# Changing a minibinder against ribonuclease VapC

A phenylalanine on a strand of ribonuclease VapC, from Betaproteobacteria, marks the site studied here. Around it lie aliphatic side chains, an arginine-bearing helix and the protein's C-terminal tail. The structures and outcomes below are a model's predictions, plausible but never checked by experiment.

Target sequence: MNARAKDRPSGFLLDTNIVIDVLKRRPLAMLSTVNANASRIAISSITIADLMHGAEKSQRVNECLAAIEDFCSRPEVLPCGAKAAQHDGAIRAALEKLGQSIGVNDMHIAGHARSEGLVLVTTNVAEFERVPALELENLVPDCQ

Starting binder, 88 residues: PTEAERRRIGRMLLRYIDRYGPAGLALAVLALEYLGDEYYKDDEEAFERQLRELVAILESDASPAEKRRRARRYLRKEFGLDDISDDQ

Predicted structure:
């Protein structure tokens, strides 16, 4: 059966803060379970840079580094390559022309999500709404 | 979670199912995991039950359409949306 009438991006890229909050409570074995079922929930290698920064500044550096190292080899972590970089540069130029800026790492992650055709999942939709042609989903329950 | 919070979470998870199809069920599982600490800190049994049931549907051999139907039915019942749904 063909369900192309509702054809959507079939995958998601997680914003860095969501990854950080999940890692605080649970190892990411759950992502393997989710992705094994023909779904794609992914994490940018740019997010790894933020995790490393936090780990190197923590009081428990070695424990944090070990957790990140185990995480980096997982298939859920997508390399942020040349195509993502092209989108990143285009986004930066577009926002500069409008006099609007977002954080540098947010720009990298936005470019990565757009280049992969993934929905960017975030708790800060207002930050990313400025990015042209980026699909967003919110993880905060509405009060409606 | 409170009754109001439960309904809000349920509506959010249903939105994922309706908007993204099979990928939406995967996002619903992730979202529940993400919300667990803030909304389920004193309700671990409900958290574990809800997570287990959604994962079971996700991992089943059912067609994507059947997975969607099962997930929607479960979410409406478990999250208190039956009494405000047109499905009644």
């Amino acid at each position: 059966m063909n369900a192309r009438a509702k054809d959507r991006p079939s995958g998601f890229l997680l914003d860095t803060n969501i990854v950080i909050d999940v890692l605080k409570r649970r190892p990411l074995a759950m992502l393997s379970t989710v992705n094994a079922n023909a779904s794609r929930i992914a994490i940018s290698s740019i997010t790894i840079a933020d995790l490393m920064h936090g780990a190197e500044k923590s009081q428990r550096v070695n424990e944090c580094l070990a957790a990140i190292e185990d995480f980096c080899s997982r298939p859920e972590v997508l390399p942020c390559g040349a195509k993502a970089a092209q989108h990143d540069g285009a986004i930066r130029a577009a926002l500069e022309k409008l006099g609007q800026s977002i954080g540098v790492n947010d720009m990298h992650i936005a470019g990565h999500a757009r280049s992969e055709g993934l929905v960017l999942v975030t708790t800060n939709v207002a930050e990313f709404e400025r990015v042209p042609a980026l699909e967003l989903e919110n993880l905060v329950p509405d009060c409606q | 979670p409170t009754e109001a919070e439960r309904r809000r979470i349920g509506r959010m998870l249903l939105r994922y199912i309706d908007r993204y199809g099979p990928a939406g069920l995967a996002l619903a599982v992730l979202a529940l995991e993400y919300l667990g600490d803030e909304y389920y800190k004193d309700d671990e049994e409900a958290f574990e039950r809800q997570l287990r049931e959604l994962v079971a549907i996700l991992e089943s051999d059912a067609s994507p359409a059947e997975k969607r139907r099962r997930a929607r039915r479960y979410l409406r019942k478990e999250f208190g949306l039956d009494d405000i749904s047109d499905d009644q």

The binder met the target through three helices. Each trial altered the baseline, meaning the best design up to that point. Target residues are labelled as such, and all others belong to the binder.

## Trial 1: R11P and L30K

When R11P and L30K went into the binder, predicted affinity fell sharply. L30, on helix 2, had nestled against target L14, M30 and I41, whereas lysine kept only I41. Position 11 had no stable contact before or after. A charge in a greasy patch and a proline in helix 1 could both have hurt.

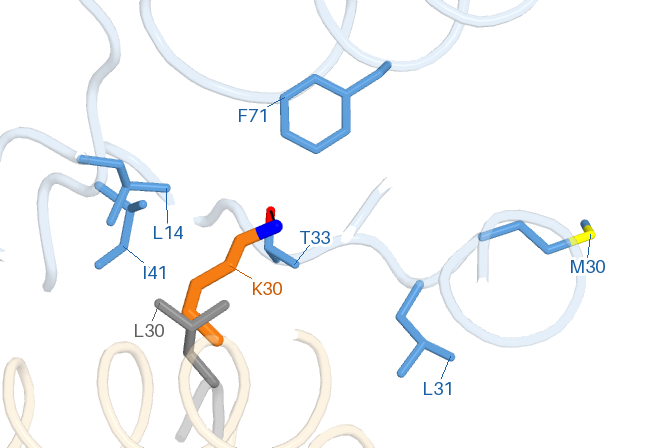
L30K near target L14, M30 and I41, with the old side chain gray, the new one orange and target residues blue. The close-ups each come from a single predicted structure, whose polar contacts are dashed; the text follows the consensus of the predictions, so the two can differ.

## Trial 2: Y16M and G36A

With Y16M and G36A, modelled binding improved, and the pair entered the baseline. On helix 1, Y16 had lain against target E137 and L139 and hydrogen-bonded to the backbone of target N138. Methionine only grazed them. On helix 2, A36 reached target R25, where glycine had made no lasting contact, and E33 gained a salt bridge to that arginine. Alanine also suits helices better than glycine, so G36A may have supplied the gain, though it was not tested alone.

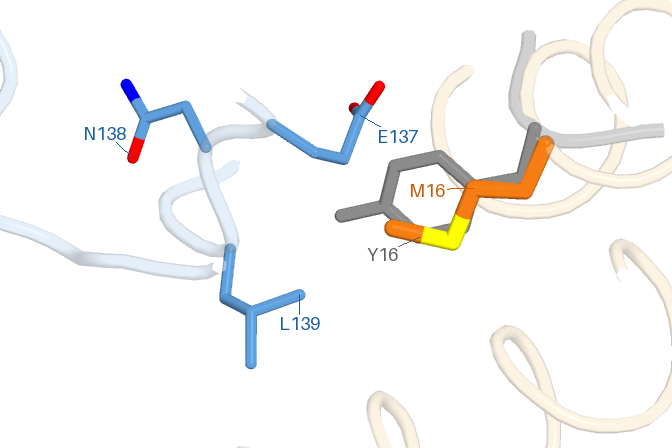
Y16M beside target E137, N138 and L139.

## Trial 3: L58H and E59Q

By the model's reckoning, the L58H and E59Q variant bound about as well as the baseline, which stayed in place. On helix 3, histidine kept leucine's contact with target V34 and added a hydrogen bond to its backbone, but lost target N37. Q59 rested on target T33 as glutamate had. The gain and loss at position 58 may have cancelled.

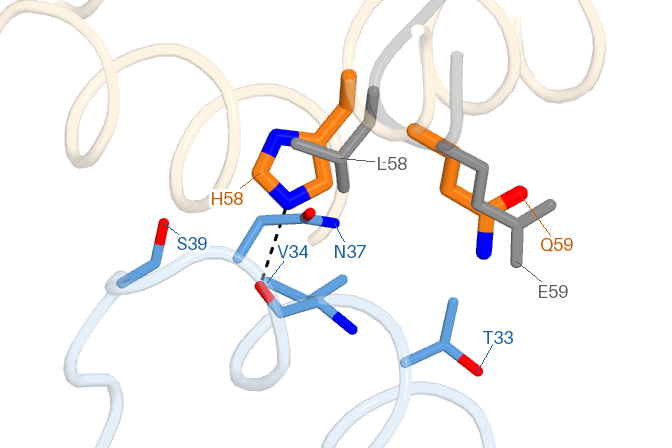
L58H and E59Q near target T33, V34 and N37.

## Trial 4: R8A

R8A appeared to boost predicted binding and was carried forward. R8, on helix 1, had touched target D142 and C143 and hydrogen-bonded to the backbone of the former. Alanine gave up that bond but fitted against target P141 as well. R11 took over the bond to target D142, and E5 reached target C143. A small side chain seemingly let the tail settle along the helix.

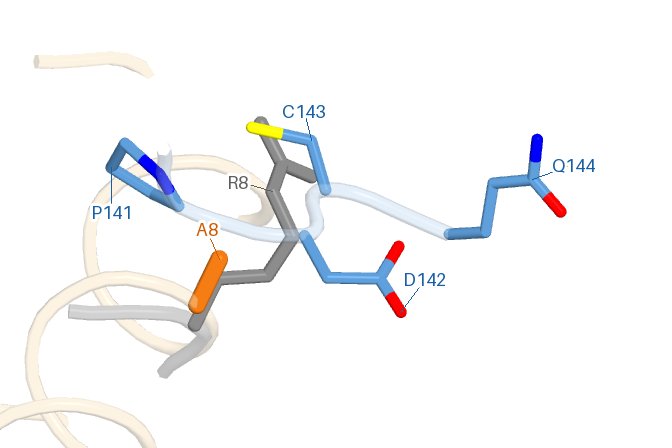
R8A beside target P141, D142 and C143.

## Trial 5: A8L and A31V

A8L with A31V probably impaired binding, according to the model, and was dropped. Leucine touched the same tail residues as alanine, but the new contacts from E5 and R11 disappeared. On helix 2, V31 pressed on target L139, which alanine had only brushed. Extra bulk at either position may have disturbed the tail's fit.

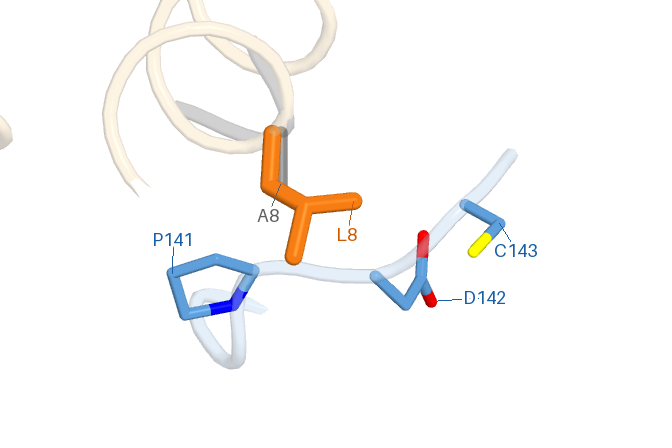
A8L against target P141, D142 and C143.

## Trial 6: Y20V and A31F

Putting in Y20V and A31F lowered predicted affinity steeply. Y20, on helix 1, had touched target R8, F12 and E137 and hydrogen-bonded to the glutamate. Valine reached only target S10 and F12. F31 met target V121 and L139, while L27 lost target V121 and A23 lost target F12. Both the missing tyrosine and crowding by the new ring were plausible causes.

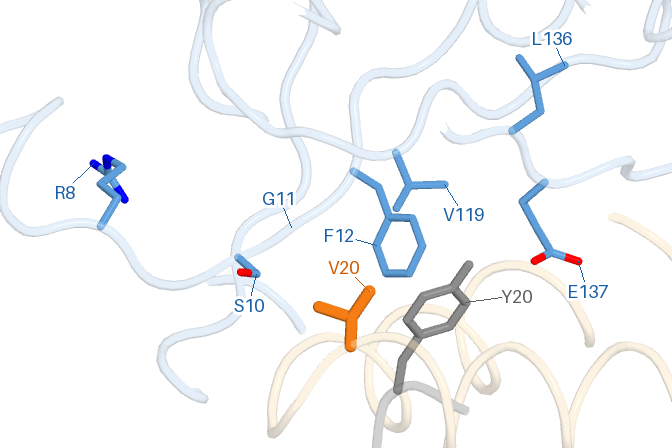
Y20V among target R8, S10, F12 and E137.

## Trial 7: F47L

For F47L, computed binding was essentially unchanged, and the baseline stood. The ring on helix 3 had leaned on target R25, which leucine scarcely reached. A few contacts elsewhere also lapsed, suggesting that neither they nor the ring contributed much.

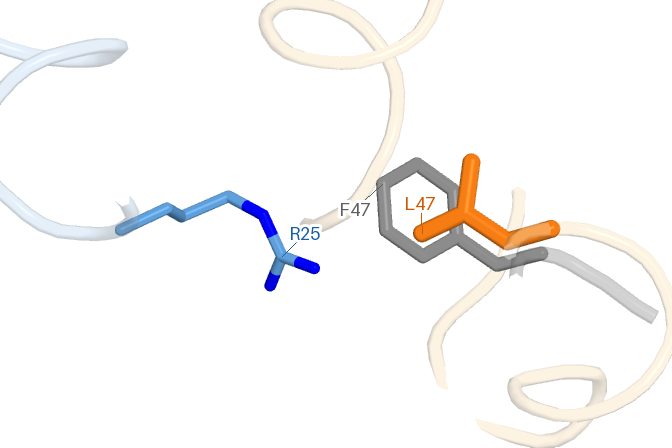
F47L next to target R25.

## Trial 8: A8S and L27R

The model judged the A8S and L27R variant a weaker binder, so it was set aside. Serine hydrogen-bonded to the backbone of target D142 and C143, but R11 lost its bond to the tail. L27, on helix 2, had covered target F12 and V121. Arginine kept the phenylalanine, left the valine and hydrogen-bonded to target S39 and the backbone of target S10. The new polar bonds perhaps failed to repay the lost hydrophobic contact, since such groups must shed water to pair.

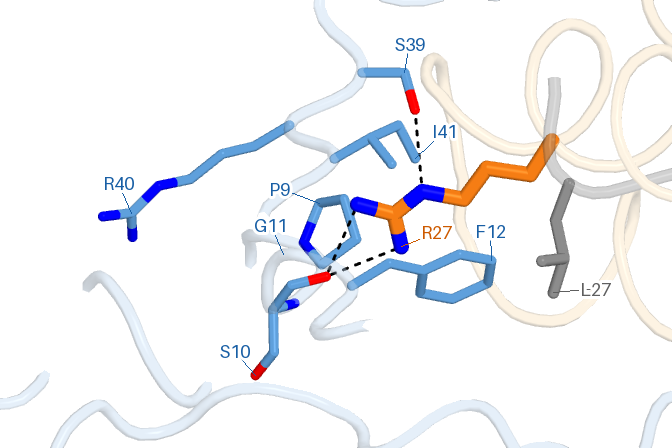
L27R near target S10, G11, F12 and S39.

## Trial 9: M16Y and E44P

M16Y with E44P appeared neutral for predicted binding and was not adopted. Methionine had touched target E137, and the restored tyrosine also recovered target L139 and the backbone bond to target N138. On helix 3, proline removed E44's salt bridge with target R25. Either the effects offset each other or neither mattered much.

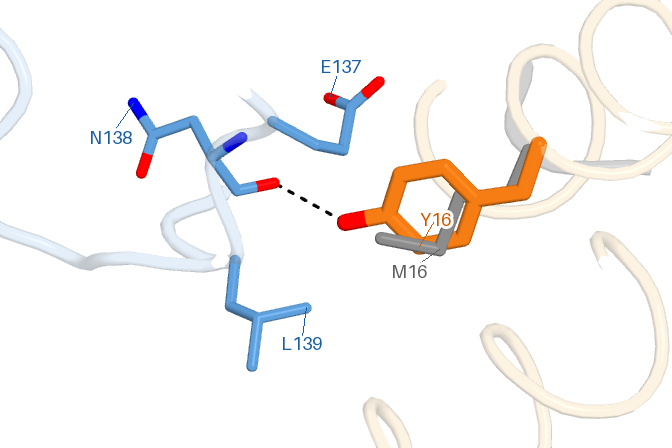
M16Y beside target E137, N138 and L139.

## Trial 10: L30A and A36N

L30A with A36N likely weakened binding in the model and was discarded. Leucine had rested on target L14 and I41, but alanine only skimmed target L31 and I41, presumably leaving a cavity. N36 lost alanine's contact with target R25 and just brushed target R26. E33 also lost its salt bridge to target R25, so either change could have been responsible.

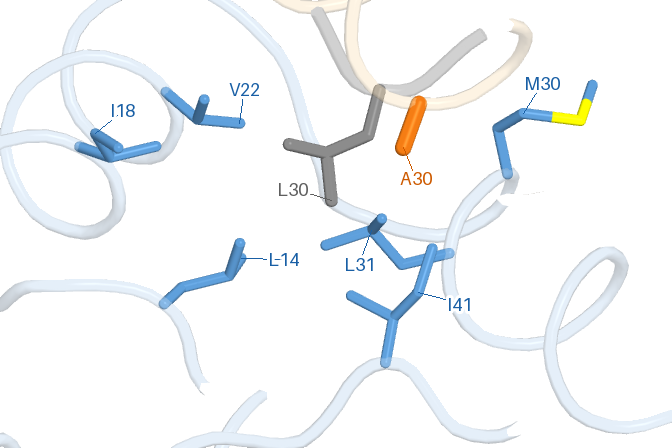
L30A facing target L14, L31 and I41.

## Trial 11: A26I and E33A

Once A26I and E33A were introduced, predicted affinity dropped, and the baseline was kept. On helix 2, isoleucine traded A26's contact with target V34 for target N37 and I41. A33 still touched target M30 but lacked glutamate's salt bridge to target R25, and E48 lost its bridge to target R26. Poorer charge pairing offered one explanation, and bulk at position 26 another.

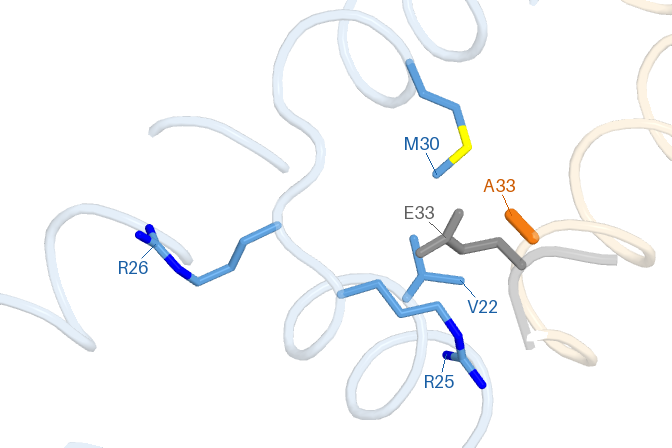
E33A near target R25, R26 and M30.

## Trial 12: L30Y and Y39V

With L30Y and Y39V, modelled binding deteriorated greatly, and neither was retained. Tyrosine kept leucine's contacts with target L14 and I41 and added target L31, but its rigid ring and hydroxyl may have suited this aliphatic patch poorly. Further along helix 2, valine lost Y39's contact with target P141, and A8 lost target D142, hinting at a looser tail.

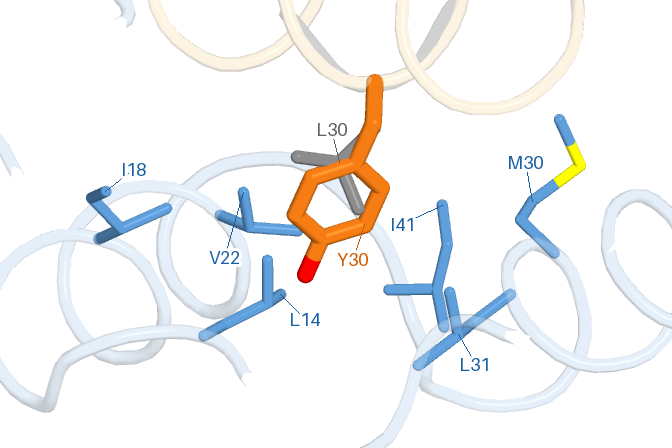
L30Y among target L14, L31 and I41.

## Trial 13: Y20F

By the model's estimate, Y20F bound more weakly than the baseline, so tyrosine stayed. Phenylalanine still lay against target F12 and E137, and exchanged target R8 for target V119, but it could not hydrogen-bond to the glutamate. New polar contacts from R19 and Y34 did not make up the difference. Because only a hydroxyl was removed, the result suggested that its bond to target E137 mattered.

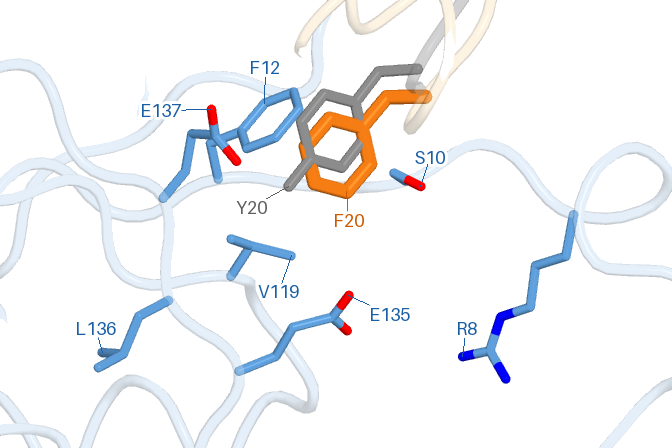
Y20F near target F12, V119 and E137.

## Trial 14: V55Q and L58N

V55Q with L58N appeared to strengthen predicted binding, and both joined the baseline. On helix 3, V55 had hardly reached target T33, while glutamine hydrogen-bonded to its backbone. N58 replaced leucine's contacts with target V34 and N37 with a bond to the backbone of target V34. L27 also gained target I41, although E48 lost its bridge to target R26.

Amides can donate hydrogen bonds to the free carbonyls at a helix's end, which may explain the gain. H58 had bonded to the same backbone without a net benefit, so Q55, or the two amides together, may have been needed.

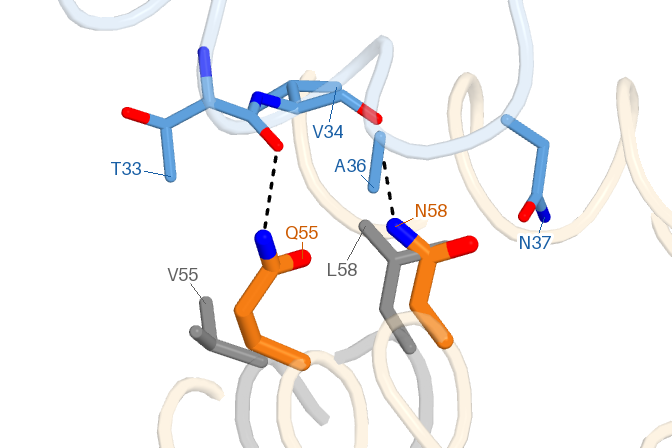
V55Q and L58N beside target T33 and V34.

## Trial 15: L30Q and L35A

L30Q with L35A probably cost a great deal of predicted affinity and was rejected. L30 had contacted target L14, M30 and I41, and L35, also on helix 2, had supported target P141. The model could not place this variant reliably, so its contacts were unknown. Losing two hydrophobic supports at once was a reasonable, if unconfirmed, explanation.

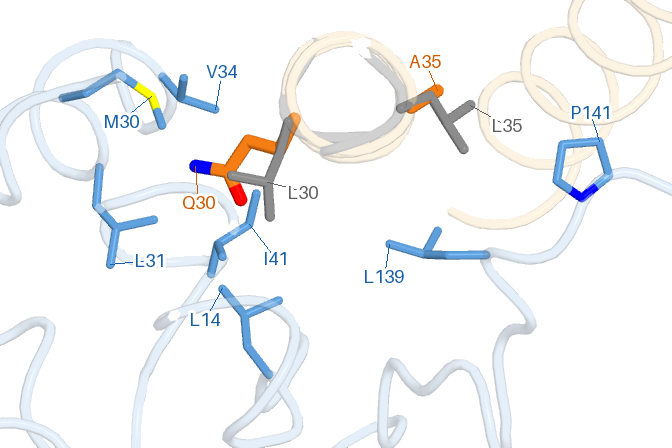
L30Q and L35A, laid onto the earlier design's pose, near target L14, M30, I41 and P141.

## Trial 16: L30M and L35M

When L30M and L35M were put in, predicted affinity declined, leaving the baseline intact. Methionine at position 35 kept the contact with target P141. At position 30, it brushed target L14, M30, I41 and their neighbours without settling firmly as leucine had. Being hydrophobic was apparently not enough, and leucine's branched, less flexible shape may have fitted better.

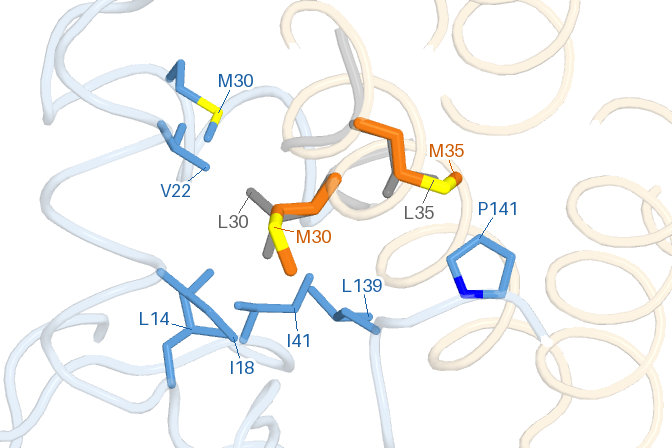
L30M and L35M near target L14, M30, I41 and P141.

## Trial 17: M16I and A23P

For M16I and A23P, computed binding held about level, and the baseline was retained. Isoleucine touched target E137 as methionine had. P23 kept alanine's contact with target F12 and added target R40, while nearby helix 2 contacts shuffled. Proline may have been tolerated because it sat near the helix's start, where it costs little.

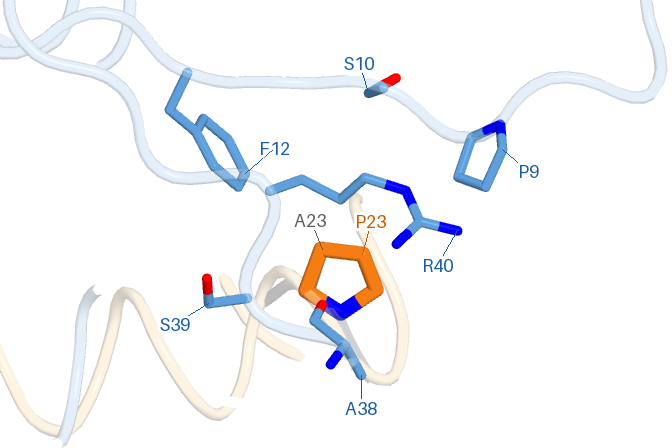
A23P near target F12 and R40.

## The resulting design

The best design came from trial 14 and carried R8A, Y16M, G36A, V55Q and L58N. It was predicted to bind far better than the starting binder, with a confidently modelled interface.

Final sequence: PTEAERRAIGRMLLRMIDRYGPAGLALAVLALEYLADEYYKDDEEAFERQLRELQAINESDASPAEKRRRARRYLRKEFGLDDISDDQ

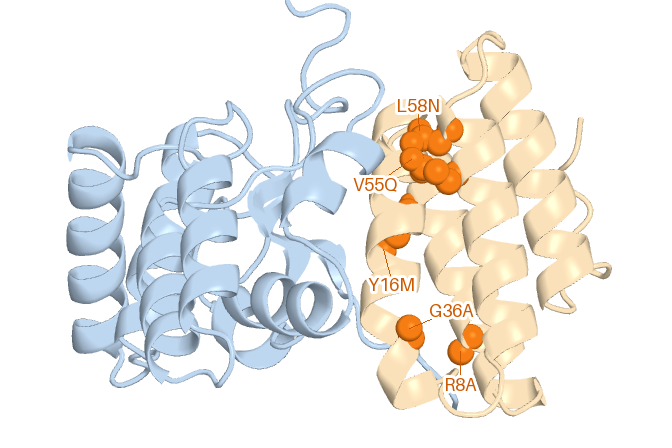
The final complex, with the target pale blue, the binder pale orange and the side chains that differ from the start as orange spheres.

## What this target wants from a binder

The predictions favored a hydrophobic middle on helix 2, with L27 over target F12, I41 and V121, and L30 against target L14, M30 and I41. Every variant replacing either leucine fared worse, though each carried a second change. Y34 stayed against target I18, V22 and L139 and was never varied.

On helix 1, they favored tyrosine at position 20, with its hydroxyl on target E137 and R15 and R19 supplying salt bridges. The target's tail suited alanine at position 8, with R11 bonding to its backbone and L35 and Y39 against target P141. These preferences at positions 8 and 20 had support from single changes.

At the edges, the favored design placed E33, A36 and D37 by target R25 and R26, and the amides Q55 and N58 on the backbone of target T33 and V34. Positions 16, 23 and 47 looked tolerant. The predictions argued against charge in the hydrophobic middle, added bulk at positions 8, 26 and 31, and removal of the position 20 hydroxyl.